The binder covered a largely hydrophobic patch formed by two helices and nearby loops of a recombinase family protein from Kribbella, possibly a single domain of it. Every structure here, and every gain, loss or tie in binding, was a computational estimate rather than a measurement.

Target sequence: MENNERITLAVGTRAVCGYLRKAFLMTSSEVDELRRSILDCAASQELTVDAIYEEELDRASDQLVECIGALIGADQPVLIIPSLLHFAGFGNPLEVRRDFQTQGIHVLVAQDSRPRS

Starting binder, a 70-residue minibinder: QSFLALILLIKASKRGFSKEELKEKIEEMLKEYGEEGKEWFKEAFKFLEGAKIDEELKEYVKFAKEVVLN

Predicted complex (target, then binder):
């Protein structure tokens, strides 16, 4: 019902962006599930996603650069990823998350907001 | 690995840091993190050179390289 993550919900200039990396052999249905998880996570926080940046496995990180640029332009940026695995290509995902948050970008992990079964 | 250098460069371009401001922030990171900080900037340069970035960010990267690598 309620998630345990604390985010600042200040009204004002906000950018809510999703980021995902497509894995090798991932089907279009699986990508749709990732998109839906980001949208559902945002909805649970009463946020509206401005854009979802989708990286191809075999490409440079063009979408991550664009995503960071969009987030830095706002006062209350929120980045939503489906799971920490989407940071795994960049090193330790927890350190990557910490780096974003140190810079004022609040990171939500959609996997953590899933209903318990 | 760390995204701190990458985020700094993108922020500098987005917020229009002066050359003096960017140099100061780079030097603060190099002083605090030493050789690891330098490696983070090298990784950020490689990352951005592999991506499609606008002219403004390219100019910030060029300047940052002079500060870090010289």
């Amino acid at each position: 019902m309620e998630n345990n993550e604390r985010i600042t919900l200040a009204v004002g200039t906000r950018a809510v962006c999703g980021y995902l990396r497509k894995a090798f052999l991932m089907t279009s249905s699986e990508v749709d599930e990732l998109r839906r998880s980001i949208l559902d996570c945002a909805a649970s926080q009463e946020l509206t996603v401005d854009a979802i940046y989708e990286e191809e496995l075999d490409r440079a990180s063009d979408q991550l650069v664009e995503c960071i640029g969009a987030l830095i332009g706002a006062d209350q940026p929120v980045l939503i990823i489906p799971s920490l695995l989407h940071f795994a290509g960049f090193g330790n995902p927890l350190e990557v998350r910490r780096d974003f948050q140190t810079q004022g970008i609040h990171v939500l992990v959609a996997q953590d907001s899933r209903p318990r079964s | 690995q760390s995204f701190l250098a990458l985020i700094l460069l993108i922020k500098a371009s987005k917020r229009g840091f002066s050359k003096e401001e960017l140099k100061e922030k780079i030097e603060e990171m190099l002083k605090e993190y030493g050789e690891e900080g330098k490696e983070w900037f090298k990784e950020a340069f490689k990352f951005l050179e592999g991506a499609k970035i606008d002219e403004e960010l390219k100019e910030y990267v060029k300047f940052a390289k002079e500060v870090v690598l010289n």

One target helix presented Ser61, Asp62, Leu64, Val65, Ile68 and Gly69, and the other Val96, Asp99, Phe100 and Gln103, with Ile72 and Phe90 in loops. The binder met this surface with helix 1, helix 3 and the loop after helix 3. Each trial was built on the running best, initially the starting design.

In trial 1, p.Ala51Arg was a predicted step backward from the running best. The binder's loop residue Ala51 had rested against target Asp62. Arginine might seem a natural partner for that acid, but the mutant could not be placed with confidence, leaving the cause open.

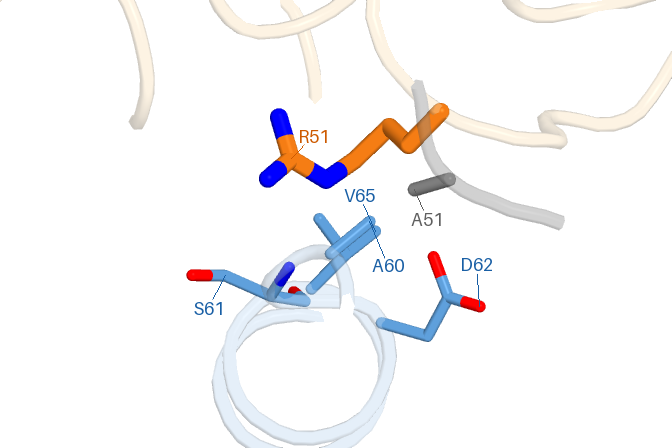
Binder p.Ala51Arg near target Ser61, Asp62 and Val65, with the old side chain gray, the new one orange and target residues blue. These views use one predicted model apiece and draw its polar contacts as dashes; the discussion ignores those that don't recur across predictions.

With p.Ile10Leu + p.Leu57Ile, in trial 2, engagement with the target was likely impaired. Ile10 in helix 1 had lain across target Val65, Ile68 and Ile72, while Leu57 in helix 4 only grazed Val65. Both swaps kept the hydrophobic volume and moved a branch point, but no reliable complex emerged to separate their effects.

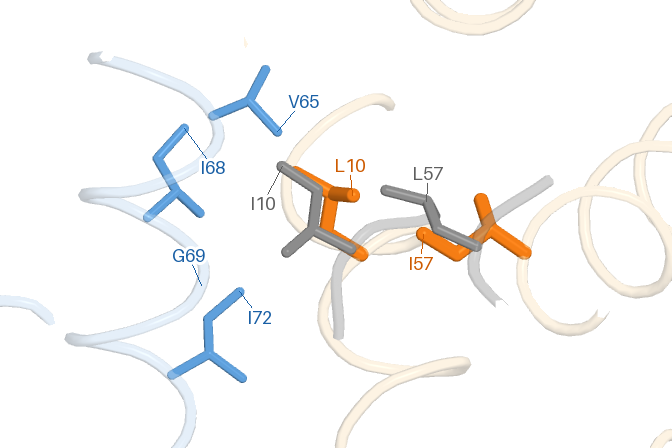
Binder p.Ile10Leu + p.Leu57Ile, with target Val65, Ile68 and Ile72.

Once p.Gln1Val was introduced in trial 3, binding was expected to stay about level. The binder's first residue had brushed target Phe90, Gly91 and Glu95, and valine brushed Asp99 instead. One marginal contact apparently served as well as another, and the starting design stayed in place.

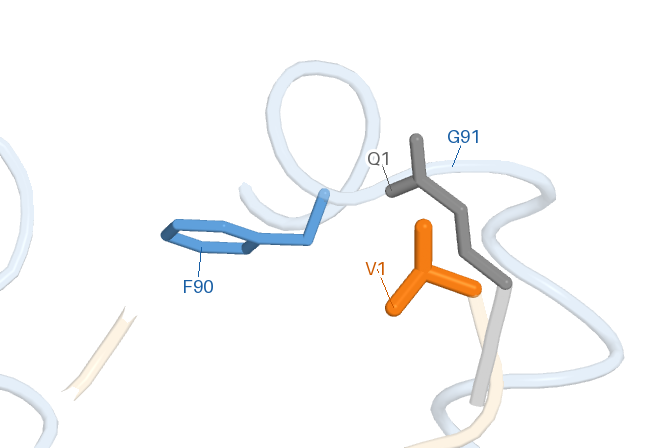
Binder p.Gln1Val, with target Phe90 and Gly91.

Trial 4 made the change p.Lys11Leu, and the computed outcome was a decline. Lys11 in helix 1 had leaned on target Ile72 and hydrogen-bonded to Gln103. A leucine side chain cannot make that bond, which may have mattered, although the mutant's position on the target was too uncertain to tell.

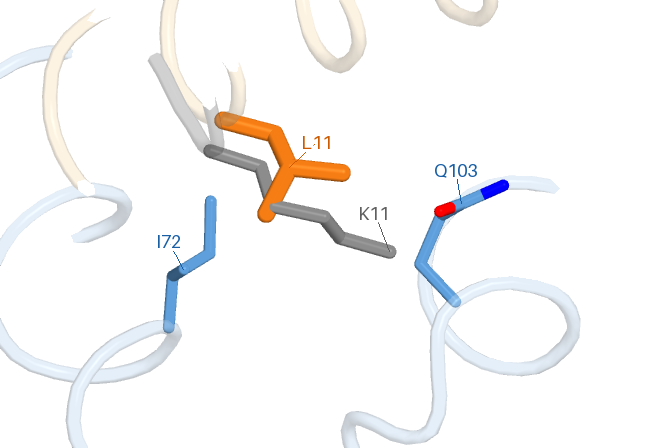
Binder p.Lys11Leu, with target Ile72 and Gln103.

Predicted binding after p.Ile10Tyr + p.Arg15Lys, in trial 5, was far weaker. Arg15 in helix 1 had only skimmed target Ile72, whereas Ile10 sat on the hydrophobic ridge running from Val65 to Ile72. A large ring with a hydroxyl may have fitted that ridge poorly, but the modelled complex was unreliable and neither mutation was isolated.

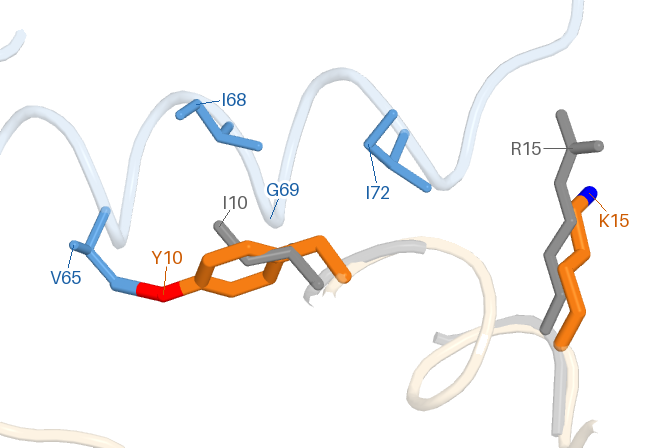
Binder p.Ile10Tyr + p.Arg15Lys, with target Val65, Ile68 and Ile72.

In trial 6, p.Gln1Leu + p.Ile10Trp was a setback for modelled binding. No trustworthy arrangement of the two chains was found. Gln1 had made only glancing contacts, so the bulky tryptophan facing target Val65, Ile68 and Ile72 was the likelier cause, though this remained an inference.

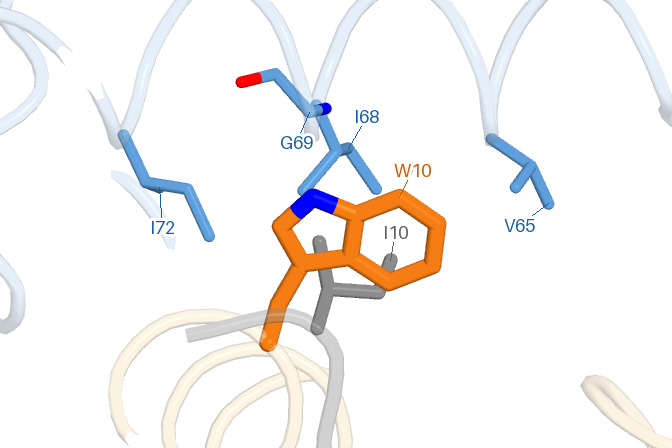
Binder p.Ile10Trp, with target Val65, Ile68 and Ile72.

When the binder took on p.Ile7Asn in trial 7, its predicted engagement was severely impaired. Ile7 in helix 1 had packed against target Phe100 and Gln103, and the mutant had no dependable docked position. Burying a polar amide beside an aromatic ring costs it hydrogen bonds to water, a plausible reason for so large a loss.

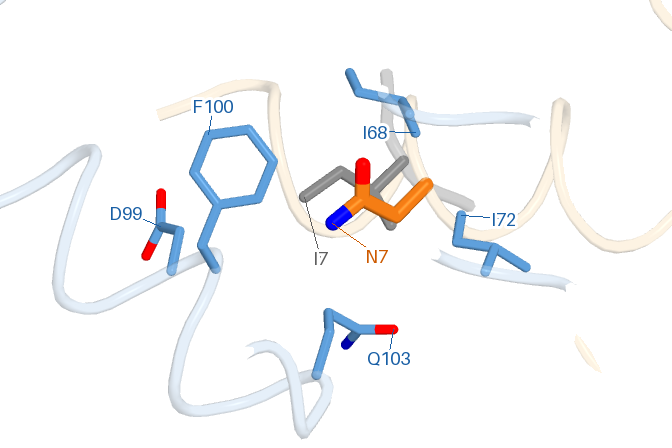
Binder p.Ile7Asn, with target Ile68, Phe100 and Gln103.

With p.Phe47Met, in trial 8, binding was expected to increase. Phe47 in helix 3 had touched target Ser61, Leu64, Val65 and Phe90. Methionine kept the Phe90 contact and made a backbone hydrogen bond to Ser61. Despite touching less, the slimmer, flexible side chain may have let the helix settle more comfortably. This variant became the running best.

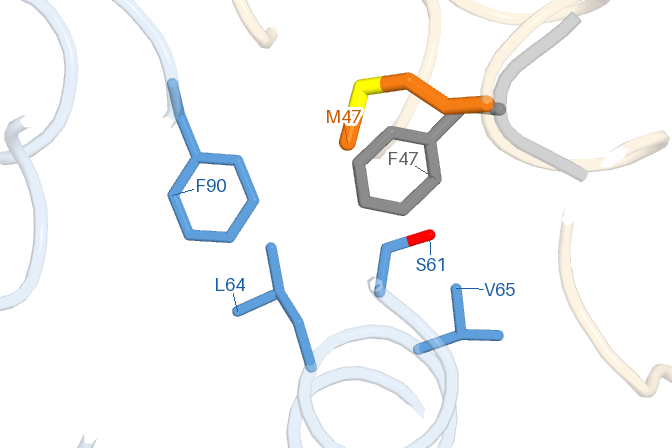
Binder p.Phe47Met, with target Ser61, Leu64, Val65 and Phe90.

Trial 9 brought p.Ala51Lys, and predicted binding declined. Alanine had sat against target Asp62, but lysine found no lasting partner, and the backbone hydrogen bond from binder Lys52 to Asp62 disappeared. The longer side chain seemed to unsettle the loop's close approach.

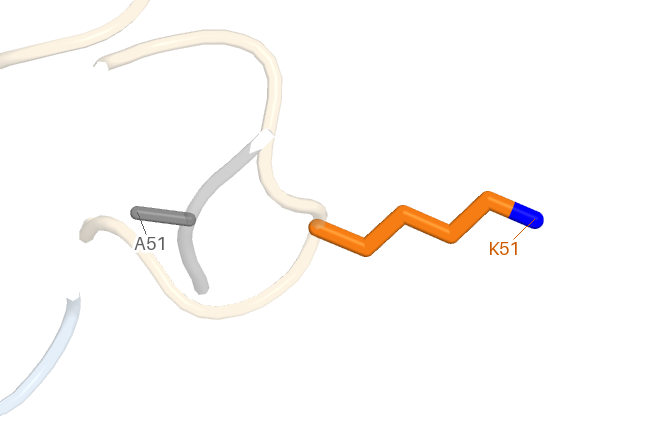
Binder p.Ala51Lys, with the old binder laid onto the new pose and no target residue near enough to draw.

After p.Lys11Tyr, in trial 10, computed binding was much weaker. Tyrosine still reached target Ile72 but lost lysine's hydrogen bond to Gln103. That loss alone hardly explained the size of the drop. Together with the leucine result, it suggested that this position disliked trading a charged side chain for a more hydrophobic one.

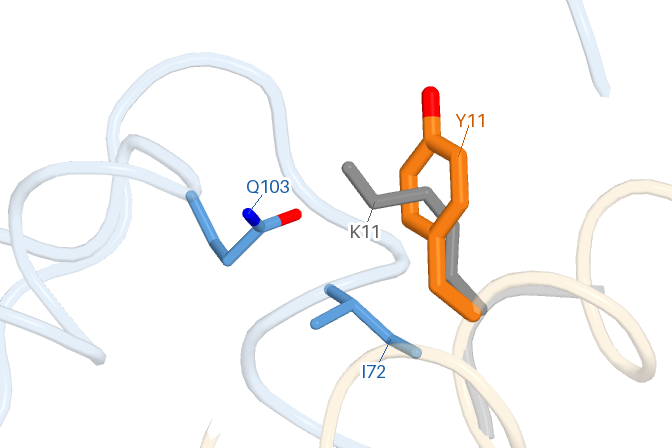
Binder p.Lys11Tyr, with target Ile72 and Gln103.

In trial 11, p.Gln1Leu + p.Ile10Leu was predicted to fall behind the running best. Leu1 packed against target Phe90, which glutamine had only grazed, but Leu10 kept just Ile68, giving up Val65 and Ile72. Both trials containing Leu10 had now lost ground, hinting that isoleucine's shape mattered, although each included another mutation.

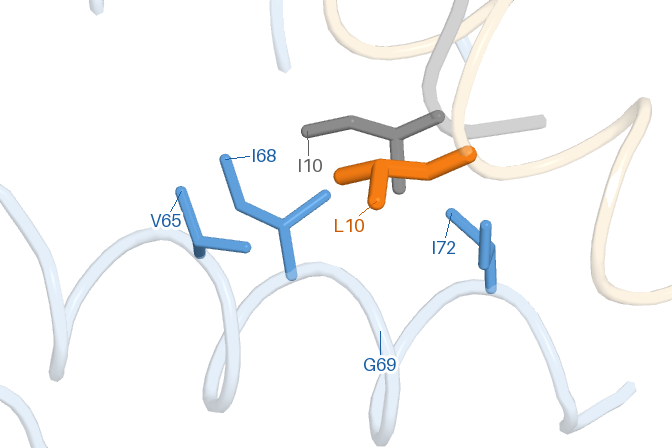
Binder p.Ile10Leu, with target Val65, Ile68 and Ile72.

With p.Lys14Pro, in trial 12, the binder's modelled hold on the target was greatly impaired. Lys14 in helix 1 had lain over target Gly69, whereas proline scarcely reached Ile72. Elsewhere, binder Ala51 gained contact with Val65 and Lys52 lost its backbone bond to Asp62. Proline lacks the amide hydrogen that a helix needs, so a local distortion may have shifted the whole binder.

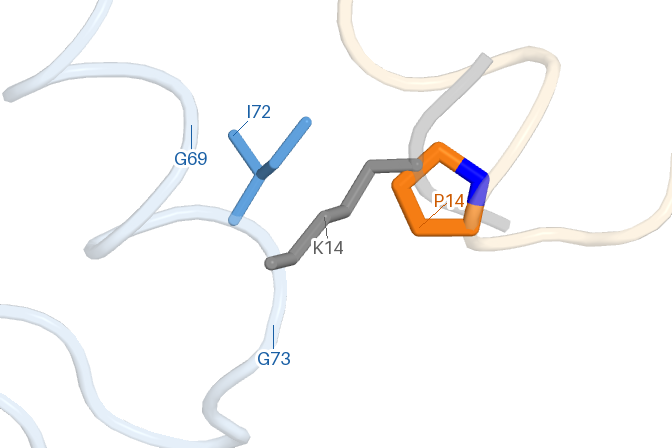
Binder p.Lys14Pro, with target Gly69, Ile72 and Gly73.

On introducing p.Leu48Ile in trial 13, binding was expected to remain roughly unchanged. Leu48 in helix 3 had packed against target Val65, and isoleucine made no persistent contact. That interaction therefore looked dispensable, but with nothing gained, the running best kept leucine.

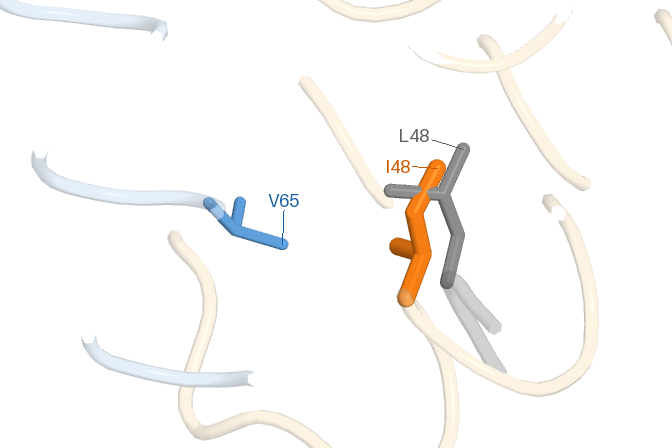
Binder p.Leu48Ile, with target Val65.

The change in trial 14 was p.Leu48Pro, and the predicted result was a decline. Proline also lost touch with target Val65. Since isoleucine had shed the same contact harmlessly, disruption of the binder's helix 3 was the more likely explanation.

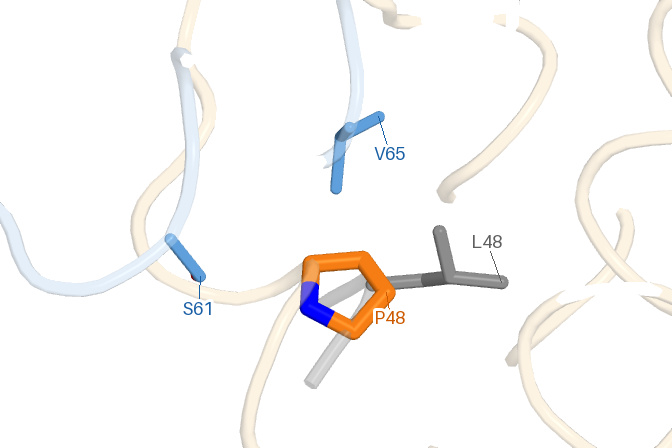
Binder p.Leu48Pro, with target Ser61 and Val65.

Modelled binding after p.Ile10Val, in trial 15, was weaker. Valine, just one carbon smaller, retained target Ile68 but no longer reached Val65 or Ile72. This single mutation gave the cleanest evidence that the binder needed isoleucine's reach to span the ridge.

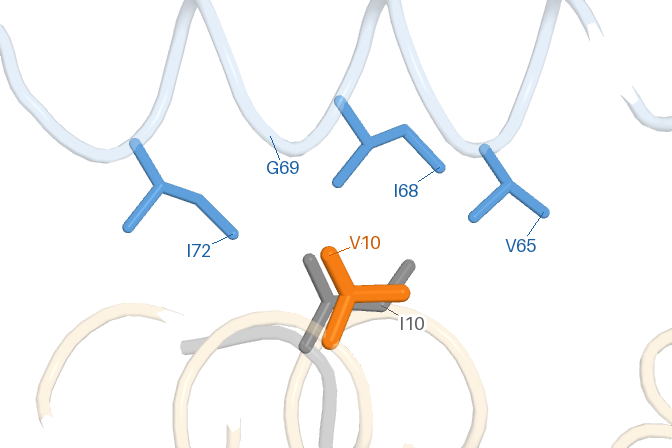
Binder p.Ile10Val, with target Val65, Ile68 and Ile72.

In trial 16, p.Phe3Ile was a predicted improvement over the running best. At the start of helix 1, isoleucine kept phenylalanine's packing against target Val96, Asp99 and Phe100, but lost Leu64, Phe90 and a backbone hydrogen bond to Asp99. Binder Leu6 now reached Leu64, suggesting that removing the ring let the helix fit more closely. The mutation was carried forward alongside p.Phe47Met.

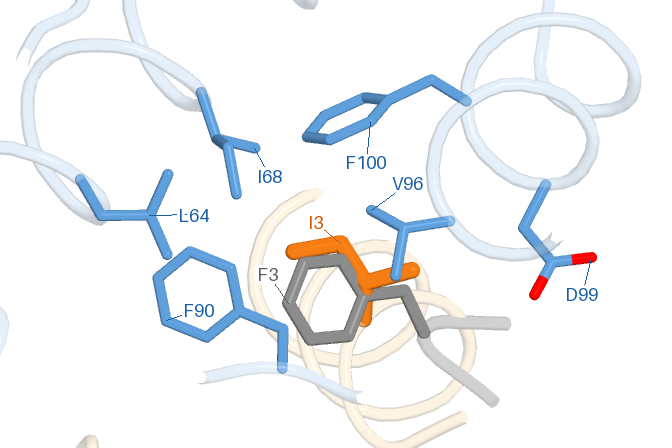
Binder p.Phe3Ile, with target Leu64, Phe90, Val96, Asp99 and Phe100.

When the binder took on p.Lys19Glu + p.Ala51Arg in trial 17, engagement was likely reduced. Position 19, in helix 2, had no regular contact with the target before or after. Arg51 did form a salt bridge with target Asp62, but binder Leu6 lost Leu64. An exposed ion pair often gains little in water and may not have repaid the lost packing, though a contribution from Glu19 could not be excluded.

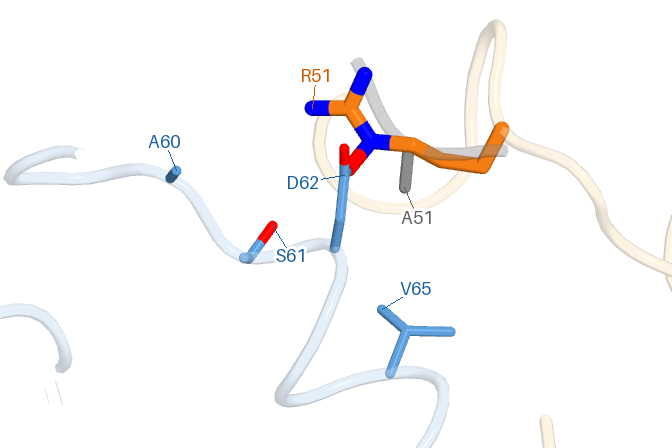
Binder p.Ala51Arg, with target Ser61, Asp62 and Val65.

With p.Gln1Ser + p.Lys11Glu, in trial 18, binding was expected to rise. In the running best, Gln1 had hydrogen-bonded to target Glu95 and lain against Glu95 and Asp99. Serine instead made backbone and side-chain hydrogen bonds to Asp99, and binder Ile3 gained contact with Phe90. Glu11 leaned on target Ile72 just as Lys11 had, the earlier bond to Gln103 being already absent. The visible changes pointed toward serine, but neither mutation was tested alone, and both were carried forward.

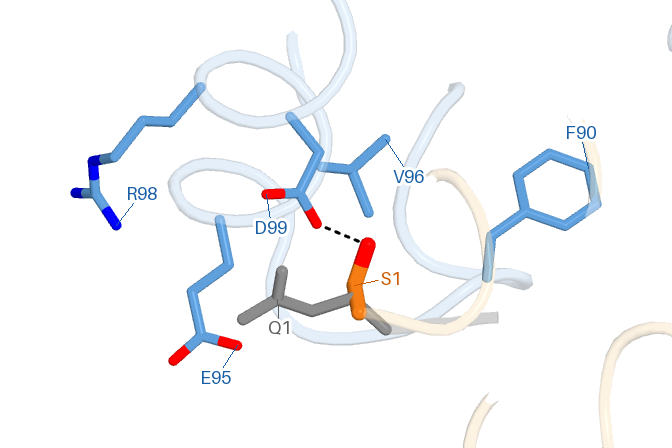
Binder p.Gln1Ser, with target Phe90, Glu95 and Asp99.

Trial 19 introduced p.Leu4Phe + p.Lys14Glu, and computed binding declined. In helix 1, Phe4 added target Thr102 to leucine's contacts with Asp99 and Gln103, while Glu14 stayed over Gly69. Binder Ile3, however, lost Phe90. The larger ring may have nudged the helix, or the reversed charge may have been unfavorable; the pairing left this unresolved.

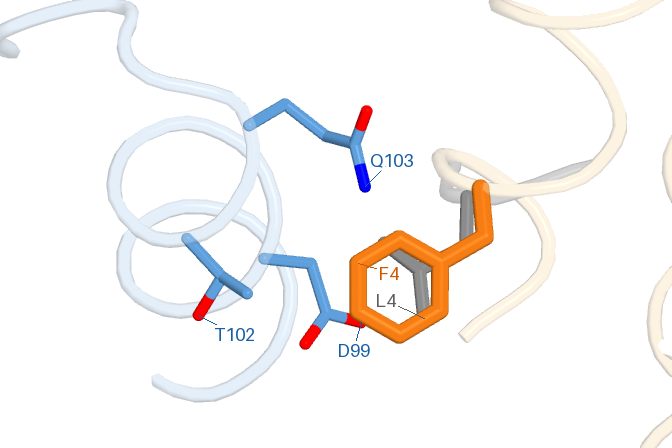
Binder p.Leu4Phe, with target Asp99, Thr102 and Gln103.

The overall best was the design from trial 18, carrying p.Gln1Ser + p.Phe3Ile + p.Lys11Glu + p.Phe47Met. Its interface was modelled with confidence, and it was predicted to bind far better than the starting design.

Final binder: SSILALILLIEASKRGFSKEELKEKIEEMLKEYGEEGKEWFKEAFKMLEGAKIDEELKEYVKFAKEVVLN

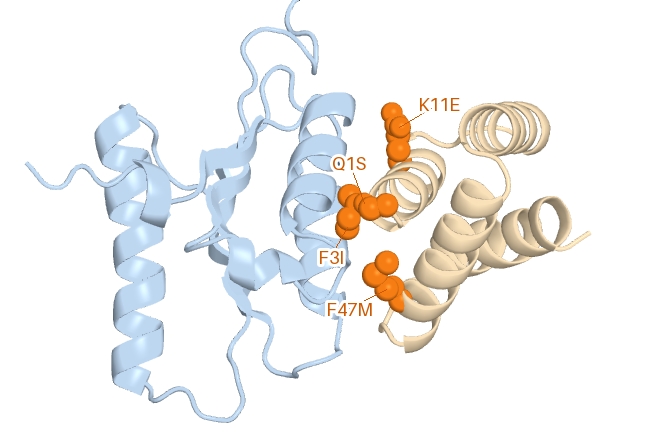
The whole final complex, with the target pale blue, the binder pale orange and side chains that differ from the start as orange spheres.

For this target, the predictions favored a core of medium-sized aliphatic side chains on binder helix 1. Ile3 covered target Phe90, Val96 and Phe100, Leu6 met Leu64 and Ile68, Ile7 lay against Ile68, Phe100 and Gln103, and Ile10 spanned Val65, Ile68 and Ile72. From helix 3, flexible Met47 reached target Phe90, although its bond to Ser61 did not persist in the final model. At binder positions 3 and 47, these slimmer residues did better than phenylalanine.

Around that core, the predictions favored designs with serine at binder position 1 bonding to target Asp99, leucine at 4 beside Asp99 and Gln103, a charged residue at 11 beside Ile72, and lysine at 14 over Gly69, though the evidence for positions 1 and 4 came largely from paired mutations. Small Ala51 suited the loop where the Lys52 backbone bonded to target Asp62, and position 48 accepted leucine or isoleucine. The predictions argued against a polar amide at binder position 7, any tested replacement of Ile10, leucine or tyrosine at 11, long basic side chains at 51, and proline in the contacting helices.